Researcher: A phenylalanine sits on a loop of our target, acylphosphatase, in the site facing a 63-residue minibinder.

The target sequence: MTTTPHASLDSAPPSSSSSSNSKTVRVVIKGRVQGVFYRNWTVDNATELGLKGWVRNRRDGSVEALFSGDADTVQEMEQRCRRGPPAAMVTALQVFPCSDDPETNGFERKPTV

The starting binder: MDLYEALDILDEILTEGYKNGTYEEALRKANALREKMKNDPRFLFQFRPRFSTFQRNYKAKYQ

Modeller: The binder meets that site mainly through helices 1 and 3. Every structure and change in binding discussed here is computed, not measured.

Researcher: Binder Y4, in helix 1, rests against target R59 and T112. What does Y4W do to binding?

Modeller: Predicted binding becomes stronger, making this candidate the current lead. W4 touches the same residues, and its broader ring probably covers them better, although binder D2 loses its salt bridge to target R59.

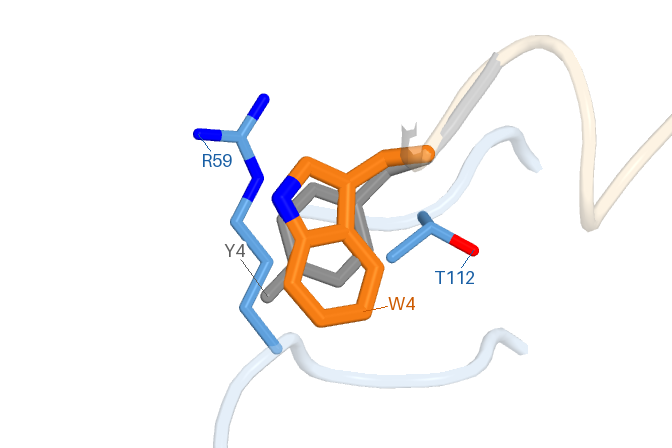
Y4W beside target R59 and T112, with the old side chain gray, the new one orange and target residues blue. Dashes in these pictures mark polar contacts in a single prediction; the text counts only contacts that most of the models share.

Researcher: Binder D8, in helix 1, forms a salt bridge with target R39 and hydrogen-bonds to target T112, including its backbone. How does D8Q alter the interaction?

Modeller: The modelled interaction is greatly diminished. Q8 still hydrogen-bonds to T112, but the backbone bond and salt bridge go, as do the contacts of binder T15 and K19. Losing the negative charge is a likely cause.

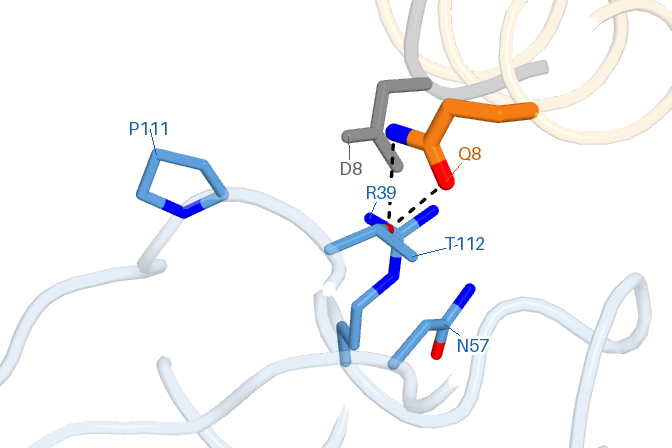
D8Q with target R39, N57, P111 and T112.

Researcher: Would D8L, replacing that same aspartate, make a stronger or weaker candidate?

Modeller: Far weaker, the prediction suggests, with no reliable placement of the binder. Leucine has a similar shape but presumably cannot stand in for the polar bonds.

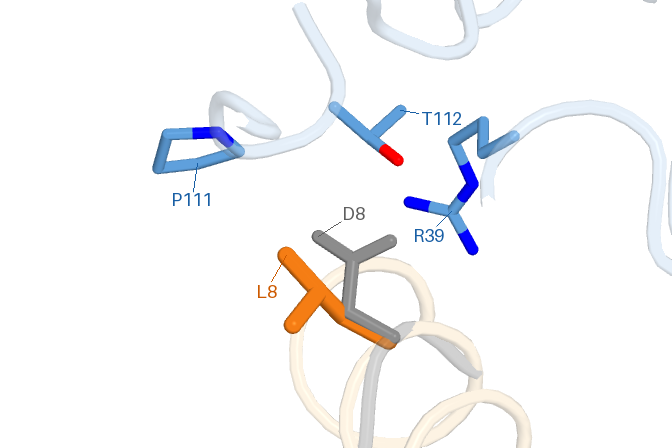
D8L laid onto the earlier design's pose, with target R39, P111 and T112.

Researcher: Binder W4 lies against target R59 and T112. What consequence does W4V have?

Modeller: Binding is predicted to weaken. V4 reaches only R59. Binder D2 regains its salt bridge, but binder D8 and K19 lose theirs, and D8 releases the T112 backbone. A small side chain may leave this region poorly supported.

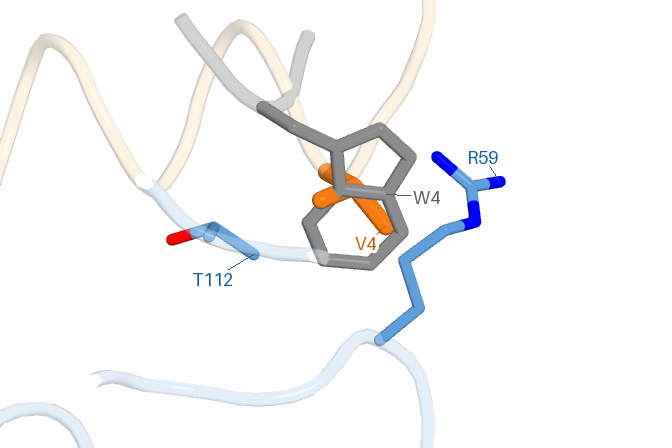
W4V with target R59 and T112.

Researcher: How does D8W, at the aspartate bonded to target R39 and T112, change the interaction?

Modeller: It is sharply diminished in the prediction, and the binding arrangement is uncertain. Tryptophan removes the charge and may crowd a polar spot.

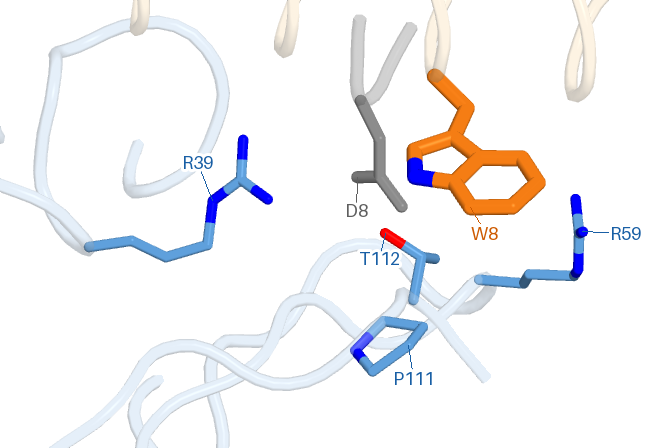
D8W with target R39, R59, P111 and T112.

Researcher: Binder K19, in helix 1, makes a salt bridge to target D44. Is K19H a stronger or weaker candidate?

Modeller: Much weaker, as modelled. No dependable complex emerges, so the reason is tentative: histidine is shorter and mostly neutral, a poor substitute for lysine opposite an acid.

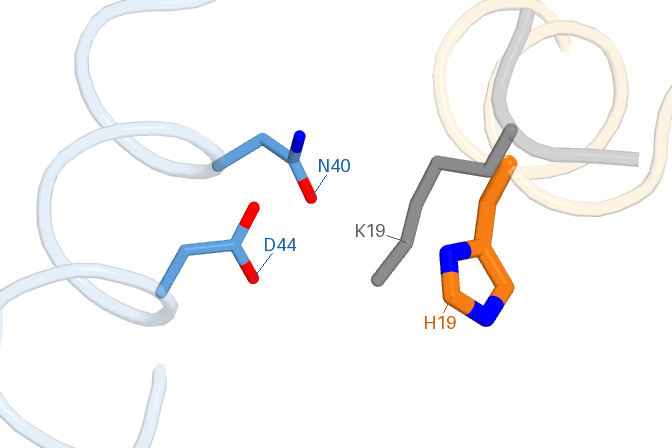
K19H with target N40 and D44.

Researcher: Binder E12, in helix 1, only grazes target R109. What follows from E12D?

Modeller: Predicted binding becomes weaker. D12 gains a salt bridge with R109, so the contacts do not explain the result.

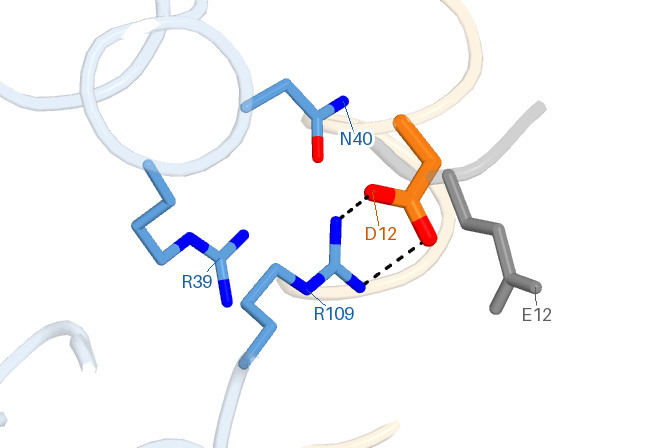
E12D with target R39, N40 and R109.

Researcher: How does W4D, replacing the ring against target R59 and T112, affect the interaction?

Modeller: The computed interaction falls steeply, with no trustworthy pose. An acid might seem suited to the arginine, but the ordering of tryptophan, tyrosine, valine and aspartate variants, with tryptophan on top, suggests that broad packing matters more.

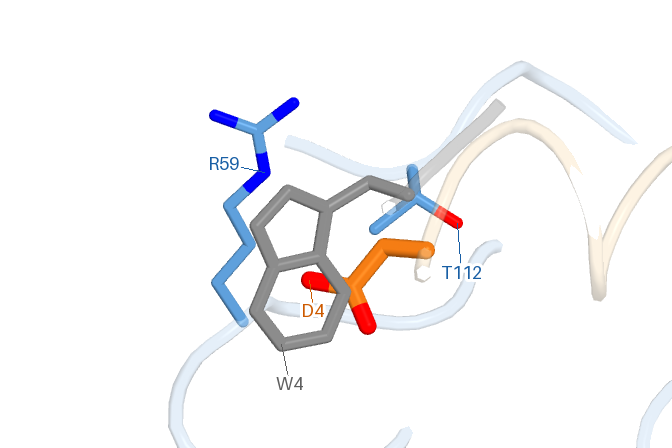
W4D with target R59 and T112.

Researcher: Binder N57, in helix 3, hardly reaches target F37, the loop phenylalanine. Would N57L be stronger or weaker?

Modeller: Far stronger, by prediction, and it joins Y4W in the current lead. L57 packs against F37, whose nonpolar ring probably suits leucine better than a polar amide.

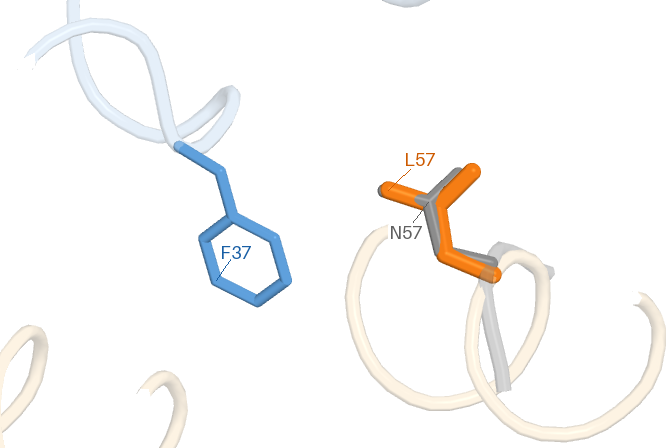
N57L with target F37.

Researcher: With binder L57 now against target F37, what does L57W do?

Modeller: Modelled binding becomes much weaker. W57 keeps F37 and also touches target P85, P86 and A87. Those added contacts do not explain the drop, though the ring may be too bulky to sit comfortably.

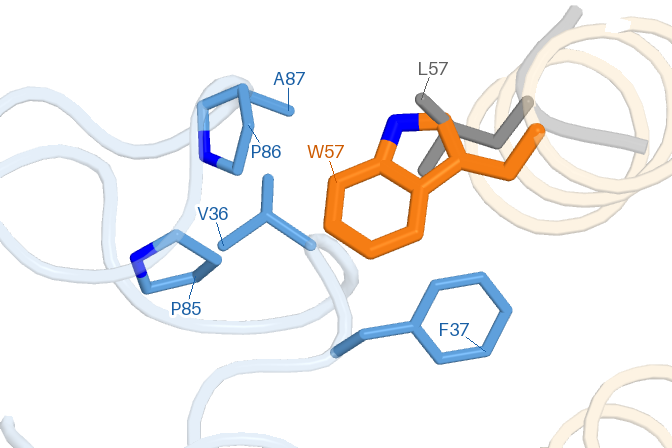
L57W with target V36, F37, P85, P86 and A87.

Researcher: Binder D11, in helix 1, also forms a salt bridge with target R39. How does D11Q alter things?

Modeller: The predicted interaction is greatly diminished. Q11 touches R39 without pairing charges, and binder L14 loses contact with target F37. The arginine appears to favor an acid here too.

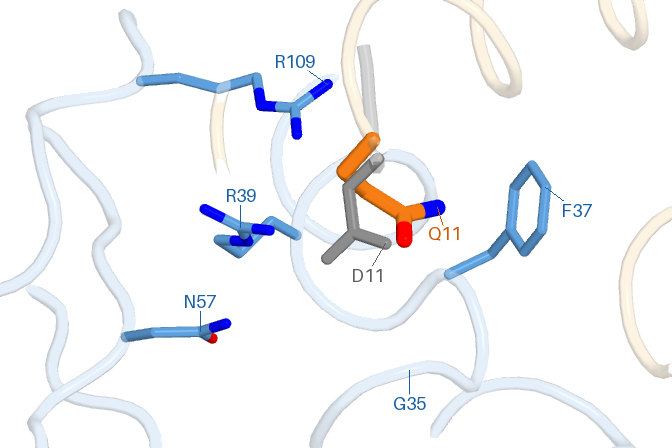
D11Q with target G35, F37, R39, N57 and R109.

Researcher: Is D8M, at the binder aspartate linking target R39 and T112, stronger or weaker?

Modeller: Far weaker in the model, which cannot place the binder with confidence. Even a flexible side chain seems unable to compensate for the missing carboxylate.

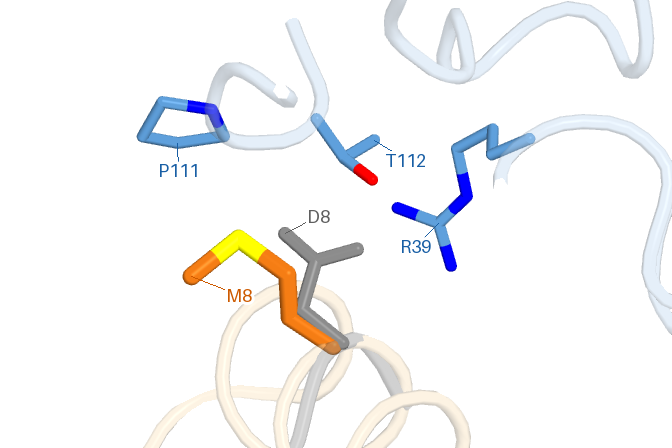
D8M laid onto the earlier design's pose, with target R39, P111 and T112.

Researcher: Binder L14, in helix 1, leans on target F37. What is the consequence of L14Y?

Modeller: Binding is expected to be much weaker. Y14 still touches F37, so the contacts leave the cause open. Its size or hydroxyl may be hard to accommodate.

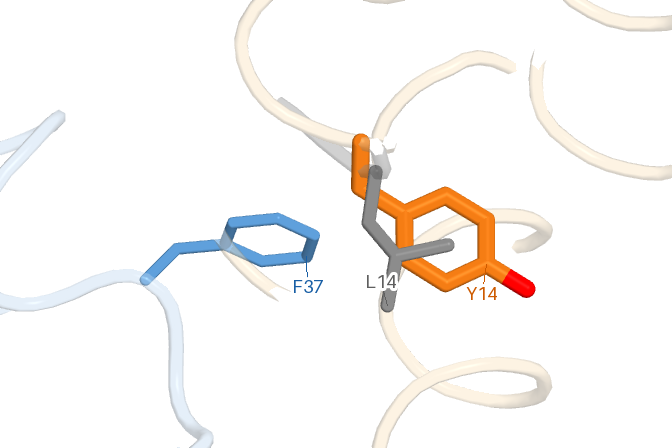
L14Y with target F37.

Researcher: Binder D11 pairs with target R39. How does the mutation D11E change the interaction?

Modeller: It is diminished in the prediction, though less than with glutamine. E11 keeps the salt bridge and packs against R39, while binder Y18 loses target F37. The extra length may shift helix 1.

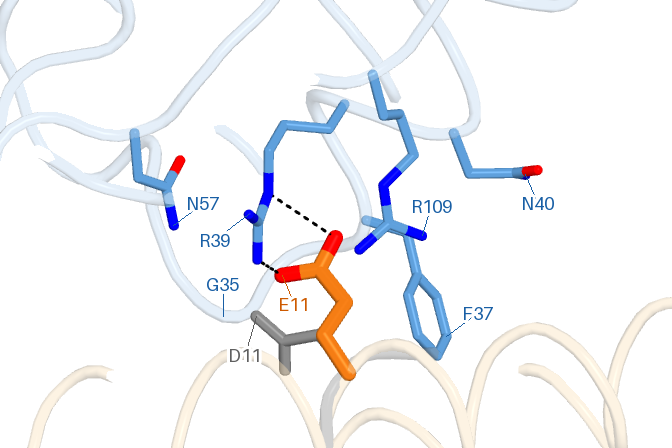
D11E with target G35, F37, R39, N40, N57 and R109.

Researcher: Binder T15, in helix 1, contacts target N40. Would T15Y be a stronger or weaker candidate?

Modeller: Stronger, the prediction indicates, and it becomes the current lead. Y15 lies against target F37 and N40 and hydrogen-bonds to target D44, so both ring and hydroxyl plausibly help. Elsewhere, binder E12 gains a salt bridge to target R109 and binder T53 meets target V36. Against that, binder K19 loses D44, binder F54 loses F37, and binder R56 approaches the similarly charged target R32.

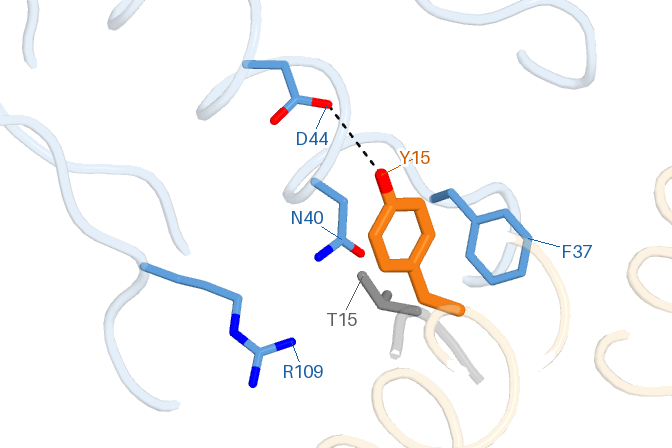
T15Y with target F37, N40, D44 and R109.

Researcher: Binder D2, in a loop, now just brushes target R59. What does D2E do to binding?

Modeller: Predicted binding is essentially unchanged, and the current lead stays. E2 also only skims R59, which probably explains why length matters little.

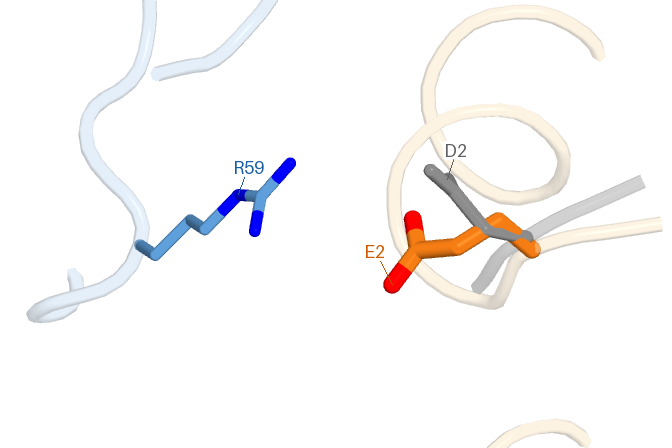
D2E with target R59.

Researcher: Which candidate ranks best overall?

Modeller: The one carrying Y4W, T15Y and N57L. Its predicted binding is far better than the start's, and its interface is modelled with confidence.

Its sequence: MDLWEALDILDEILYEGYKNGTYEEALRKANALREKMKNDPRFLFQFRPRFSTFQRLYKAKYQ

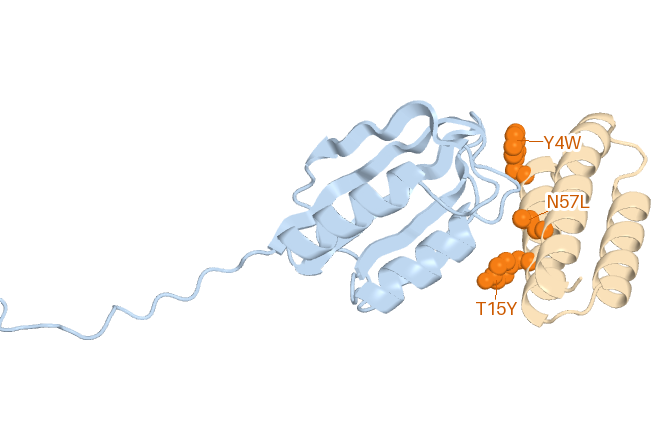
The final complex, with the target pale blue, the binder pale orange and side chains that differ from the start as orange spheres.

Researcher: What does this target want from a binder?

Modeller: The predictions favor nonpolar packing around target F37, supplied by binder L14, Y15, Y18 and L57, with Y15 also offering its hydroxyl to target D44. They favor aspartates at binder positions 8 and 11 to pair with target R39, with D8 also bonding to target T112, and a broad aromatic ring at position 4 against target R59 and T112.

They disfavor neutral replacements at binder positions 8 and 11, a longer acid at 11 or a shorter one at 12, small side chains at 4, and histidine at 19, at least alongside T15. Size near target F37 depends on position: tyrosine suits 15, while leucine is preferred to tyrosine at 14 and to tryptophan at 57.